User: A loop cysteine, flanked by acidic residues, marks this site on the bacterial YcgL domain-containing protein CSA09_01350.

Target: MQCTVYKSTKKQDAYIYIAIKDDFSCVPESLLKLFGEPVHVMDLDLQPERKLAQEKTAEVLQNLGEQGWHLQMPRENNWGMIKH

Starting nanobody: QVQLVESGGGPVEAGGSLRLSCAASGRDFERYRMAWFRQAPGKEREFLSVLSVKTNRSSIADSVKGRFTMSRDPAKITVYLQMNGLKPEDTAVYYCAALDTEEARKSSGGRPKRDWGQGTQVTVSS

Advisor: That is target C26, near I20, D23, E29 and E66. Every structure and binding outcome here comes from prediction rather than measurement. Numbering runs sequentially along each chain, without an antibody scheme, and mutations are always in the binder.

User: Could R33N/E103A/R114Y tighten the predicted hold? R33 in CDR1 salt-bridges target D23 and rests against I20 and C26. In CDR3, E103 has no steady contact, while R114 hydrogen-bonds to the target backbone at G65 and E66.

Advisor: No, the modelled hold is looser. N33 only grazes its neighbours, A103 stays unengaged, and Y114 loses the E66 hydrogen bond. Removing two positive charges beside acidic residues may explain it.

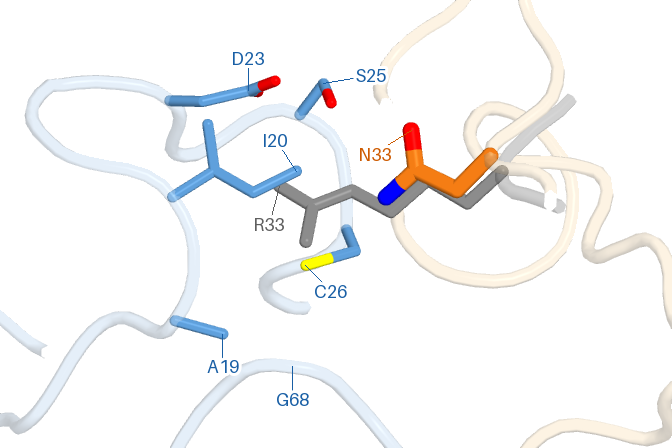
R33N (old side chain gray, new orange) near target I20, D23 and C26 (blue). These views use one predicted model apiece and draw its polar contacts as dashes; the discussion ignores those that don't recur across predictions.

User: Determine whether R57L/S108W/R111T retains, exceeds or falls short of the start's predicted binding. R57 in CDR2 hydrogen-bonds to target K21's backbone. In CDR3, S108 grazes target S30, and R111 lies against target Q62 and E66.

Advisor: It falls far short, with no reliable binding arrangement predicted. Lost arginine contacts or the bulky tryptophan could be responsible.

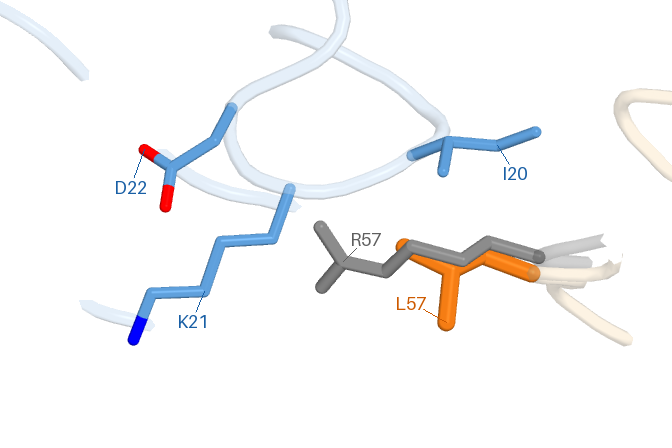
R57L beside target I20, K21 and D22.

User: Would L51M/S59T/R105L hurt the modelled grip? In CDR2, L51 brushes target I20, and S59 hydrogen-bonds to the target backbone at Q2 and A19. R105 in CDR3 touches target S25 and holds E29 through a salt bridge and a backbone hydrogen bond.

Advisor: Yes, predicted binding weakens greatly, leaving the binder's placement uncertain. Leucine cannot form that salt bridge, though the other mutations may contribute.

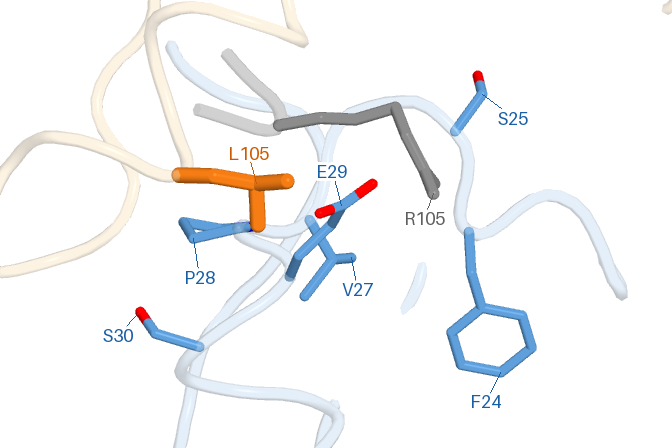
R105L, overlaid on the earlier pose, near target S25 and E29.

User: Is it correct that S107V is predicted to outperform the start? This CDR3 serine only skims target P28 and S30.

Advisor: Correct; it does better in the prediction and becomes the working design. Valine skims the same residues, so local contacts don't explain the gain. Elsewhere, binder R45 forms a salt bridge with target E66.

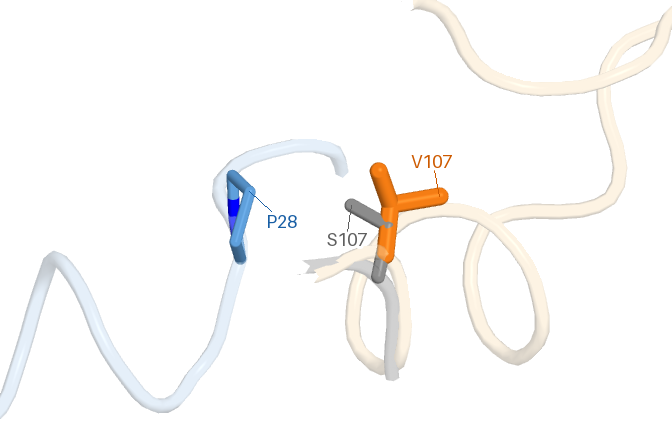
S107V beside target P28.

User: Is R33H, replacing the arginine that meets target I20, D23 and C26, harmful or helpful to the modelled complex?

Advisor: Very harmful: no dependable pose is predicted. Histidine is shorter and mostly neutral, so it probably gives up the D23 salt bridge with nothing here to compensate.

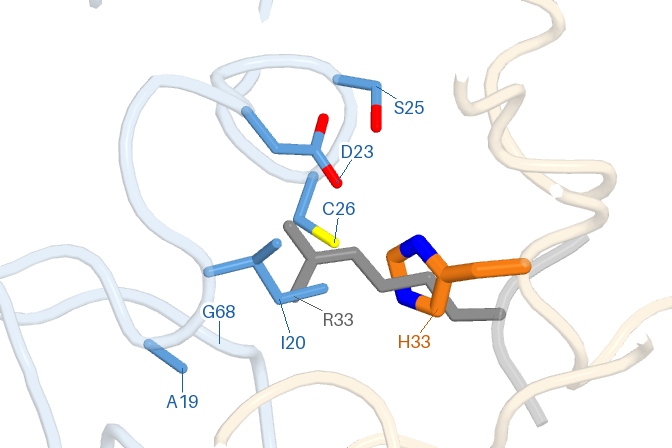
R33H near target I20, D23 and C26.

User: Could R33H/R57Q/L99R give a tighter predicted hold? R33 pairs with target D23, R57 meets target K21, and L99 in CDR3 hardly reaches target C26 and Q67.

Advisor: Yes, the computed hold is tighter, and all three join the working design. H33 lies against target I20 and C26 and hydrogen-bonds to D23 and S25. Q57 touches target I20, while R99 meets target C26 and bonds to E66's backbone. Since histidine fared badly alone, the new arginine may restore the positive charge it removes.

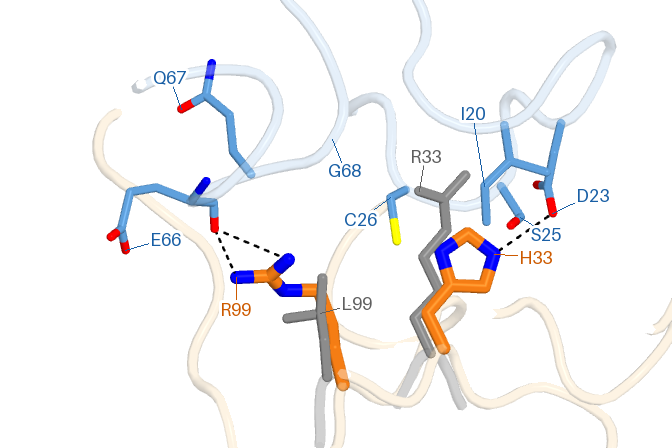
R33H and L99R among target D23, S25, C26 and E66.

User: Determine how S52L/R105H/R114H compares in predicted binding. S52 in CDR2 hydrogen-bonds to target D23, R105 pairs with target E29, and R114 bonds to target G65 and E66.

Advisor: It falls far short, with no convincing complex predicted. Leucine lacks serine's hydroxyl and histidine lacks arginine's reach, so several polar contacts may go at once.

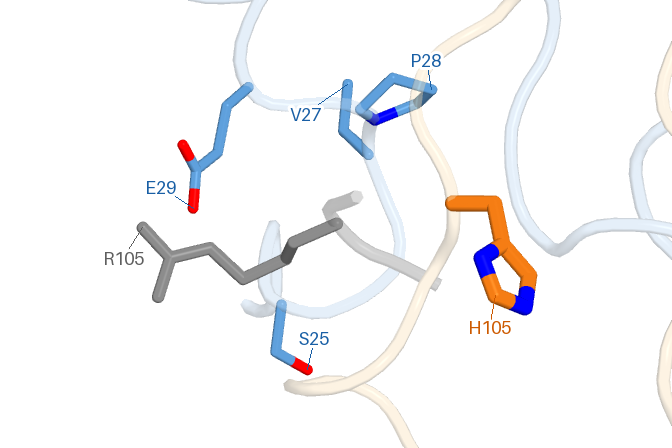
R105H, overlaid on the earlier pose, near target S25 and E29.

User: Would A104F hurt the expected grip? This CDR3 alanine sits against target C26.

Advisor: Yes, modelled binding is much weaker. Phenylalanine keeps target C26 and reaches Q67, but binder R111 loses its packing against Q67. The ring may crowd a useful neighbour.

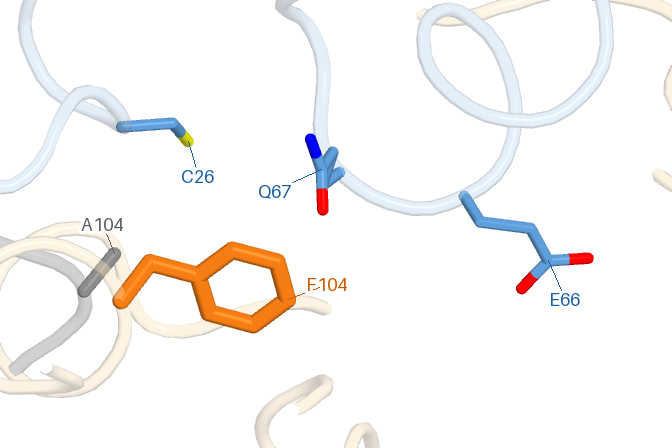
A104F near target C26, E66 and Q67.

User: Is it correct that H33Y is predicted to outperform the working design? H33 touches target I20 and C26 and bonds to D23 and S25.

Advisor: Incorrect; it underperforms badly, with no settled pose predicted. Tyrosine's larger rigid ring probably fits poorly where histidine or flexible arginine can sit.

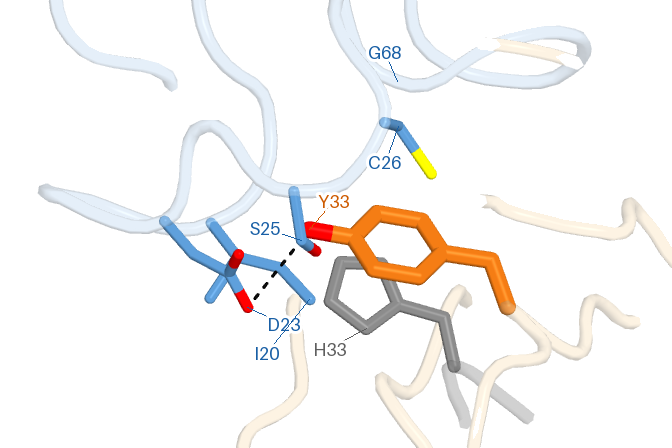
H33Y near target I20, D23, S25 and C26.

User: Is A104G, removing the methyl group against target C26, harmful or helpful in the prediction?

Advisor: Very harmful; the computed placement becomes unreliable. Glycine probably sacrifices packing and loosens the loop. With phenylalanine also poor, the size tolerance looks narrow.

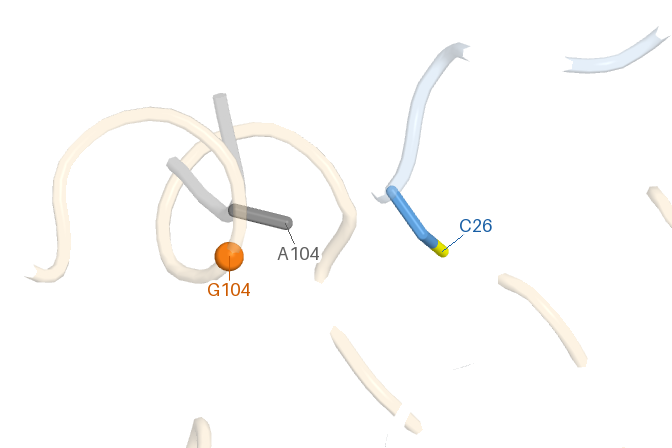
A104G beside target C26.

User: Could R99L tighten the modelled hold? R99 touches target C26 and bonds to E66's backbone.

Advisor: No, the predicted hold is far looser, without a trustworthy pose. This reversal isolates R99 as important alongside binder H33 and Q57, probably through its charge and hydrogen bond.

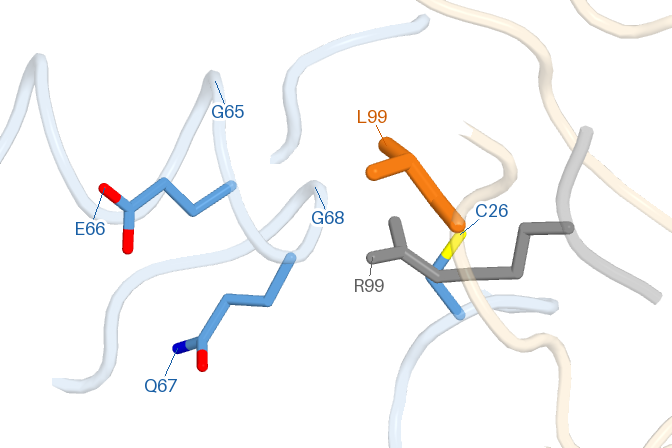
R99L near target C26, E66 and Q67.

User: Determine how R111K affects predicted binding. R111 now hydrogen-bonds to target N63 and Q67 and lies along E66 and Q67.

Advisor: It retains about the same computed binding, and the working design keeps arginine. Lysine preserves only the contact with target E66, suggesting that a long, positive side chain suffices without those hydrogen bonds.

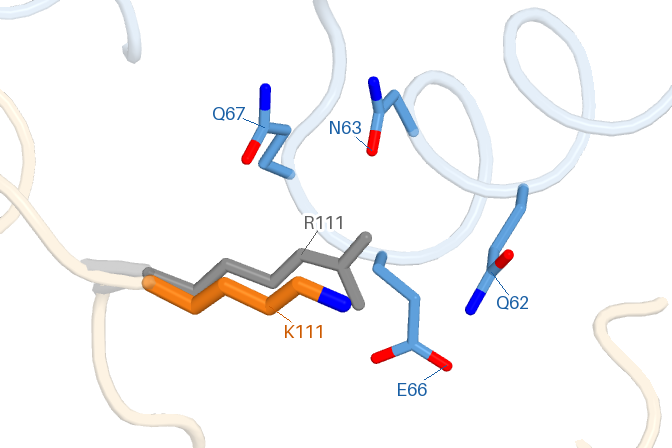
R111K near target N63, E66 and Q67.

User: Would R99Y, replacing the arginine against target C26 and E66, hurt the predicted grip?

Advisor: Yes, modelled binding drops sharply. Tyrosine still touches target C26 but bonds to Q67's backbone instead. Binder P112 and R114 gain packing, while binder H33 and D62 lose it against target I20 and P48, respectively. As with leucine, missing charge may be the cause.

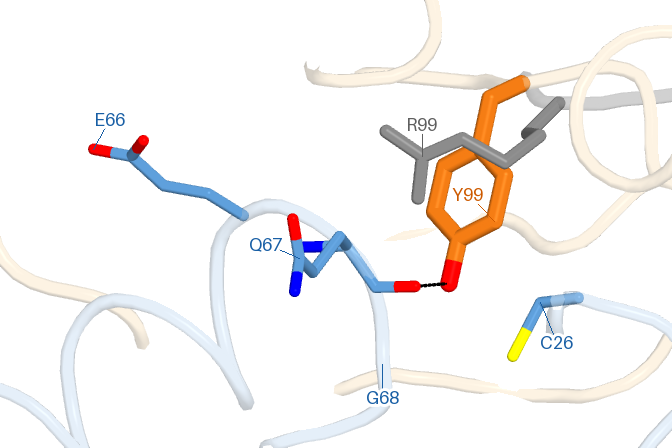
R99Y near target C26, E66 and Q67.

User: Is it correct that R105N/R111S/R114G outperforms the working design in the prediction? These arginines engage target E29, N63 and Q67, and G65 and E66, respectively.

Advisor: Incorrect; predicted binding is far worse, and no clear pose emerges. Stripping three long, positive side chains probably suits this acidic surface poorly, though their shares cannot be separated.

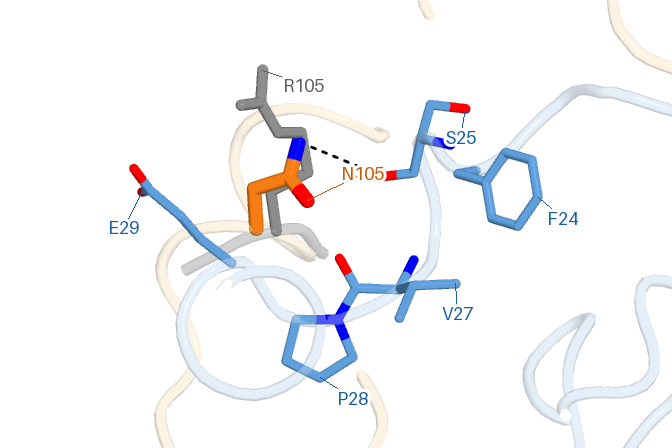
R105N near target S25, P28 and E29.

User: Is T101Y harmful or helpful to the modelled complex? This CDR3 threonine nestles against target S25 and C26.

Advisor: Strongly harmful, with no credible arrangement predicted. Tyrosine may be too large so close to the target loop.

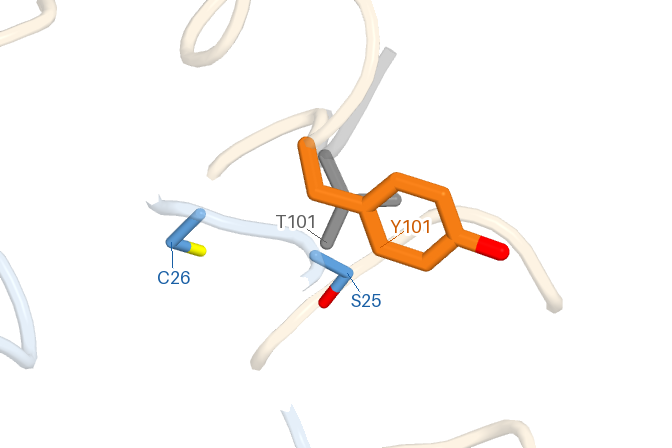
T101Y beside target S25 and C26.

User: Could T101I/A104V/R111Y tighten the expected hold? T101 touches target S25 and C26, A104 target C26, and R111 target N63, E66 and Q67.

Advisor: No, the predicted hold is much looser. I101 keeps target S25, V104 spans target C26 to P28, and Y111 bonds to the target backbone at C26 and Q67. However, binder H33 and R99 lose their packing on target C26, and H33 also leaves I20. The new contacts seem to displace more valuable ones.

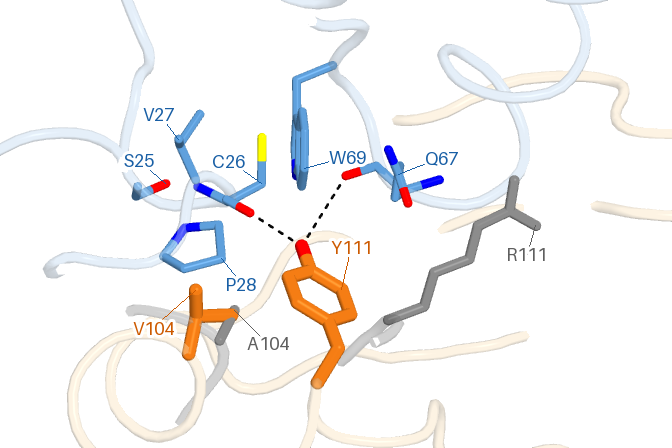
R111Y and A104V near target C26, P28 and Q67, with the old binder overlaid on the new pose.

User: Determine whether P112S retains, exceeds or falls short of the working design's predicted binding. This CDR3 proline only brushes target Q67.

Advisor: It exceeds it in the prediction and is kept. Serine makes no steady contact, and binder R99 and T101 stop packing against target C26, so contacts don't explain the gain. Removing proline may let the loop relax.

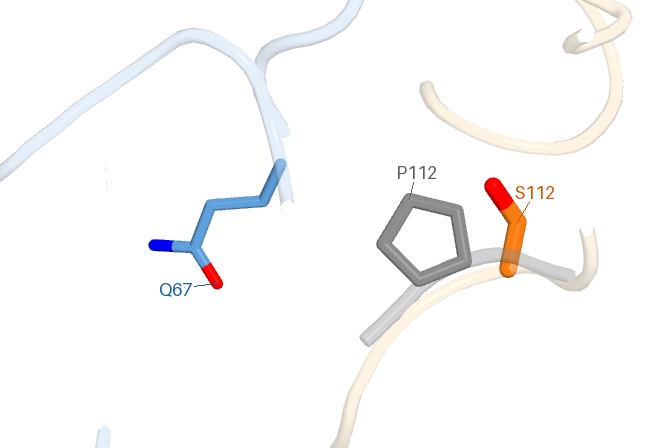
P112S beside target Q67.

User: Which design is best overall?

Advisor: The one carrying R33H/R57Q/L99R/S107V/P112S, predicted to bind far better than the start: QVQLVESGGGPVEAGGSLRLSCAASGRDFERYHMAWFRQAPGKEREFLSVLSVKTNQSSIADSVKGRFTMSRDPAKITVYLQMNGLKPEDTAVYYCAARDTEEARKVSGGRSKRDWGQGTQVTVSS

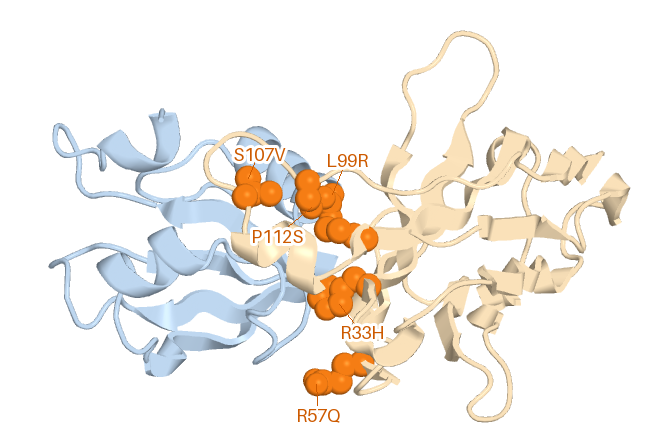
The final complex, target pale blue and binder pale orange, with side chains that differ from the start as orange spheres.

User: What does this target want from a binder?

Advisor: The predictions favor compact side chains against the cysteine loop, surrounded by long, positive ones. Binder T101 and A104 fit target S25 and C26. Binder H33 and S52 hydrogen-bond to target D23, with histidine favored only when R99 accompanies it. Binder V50 and Q57 cover target I20, and framework F47 meets target M1 and G65, though none is tested alone.

Binder R99 and R114 bond to the backbone around target E66, and position 111 accepts arginine or lysine. R105 meets target E29, though its value, like R114's, is inferred from combined mutations. At the binder's margins, the predictions favor valine at 107 and serine at 112. They disfavor tyrosine at 33, 99 or 101, phenylalanine or glycine at 104, and removing several CDR3 positive charges together.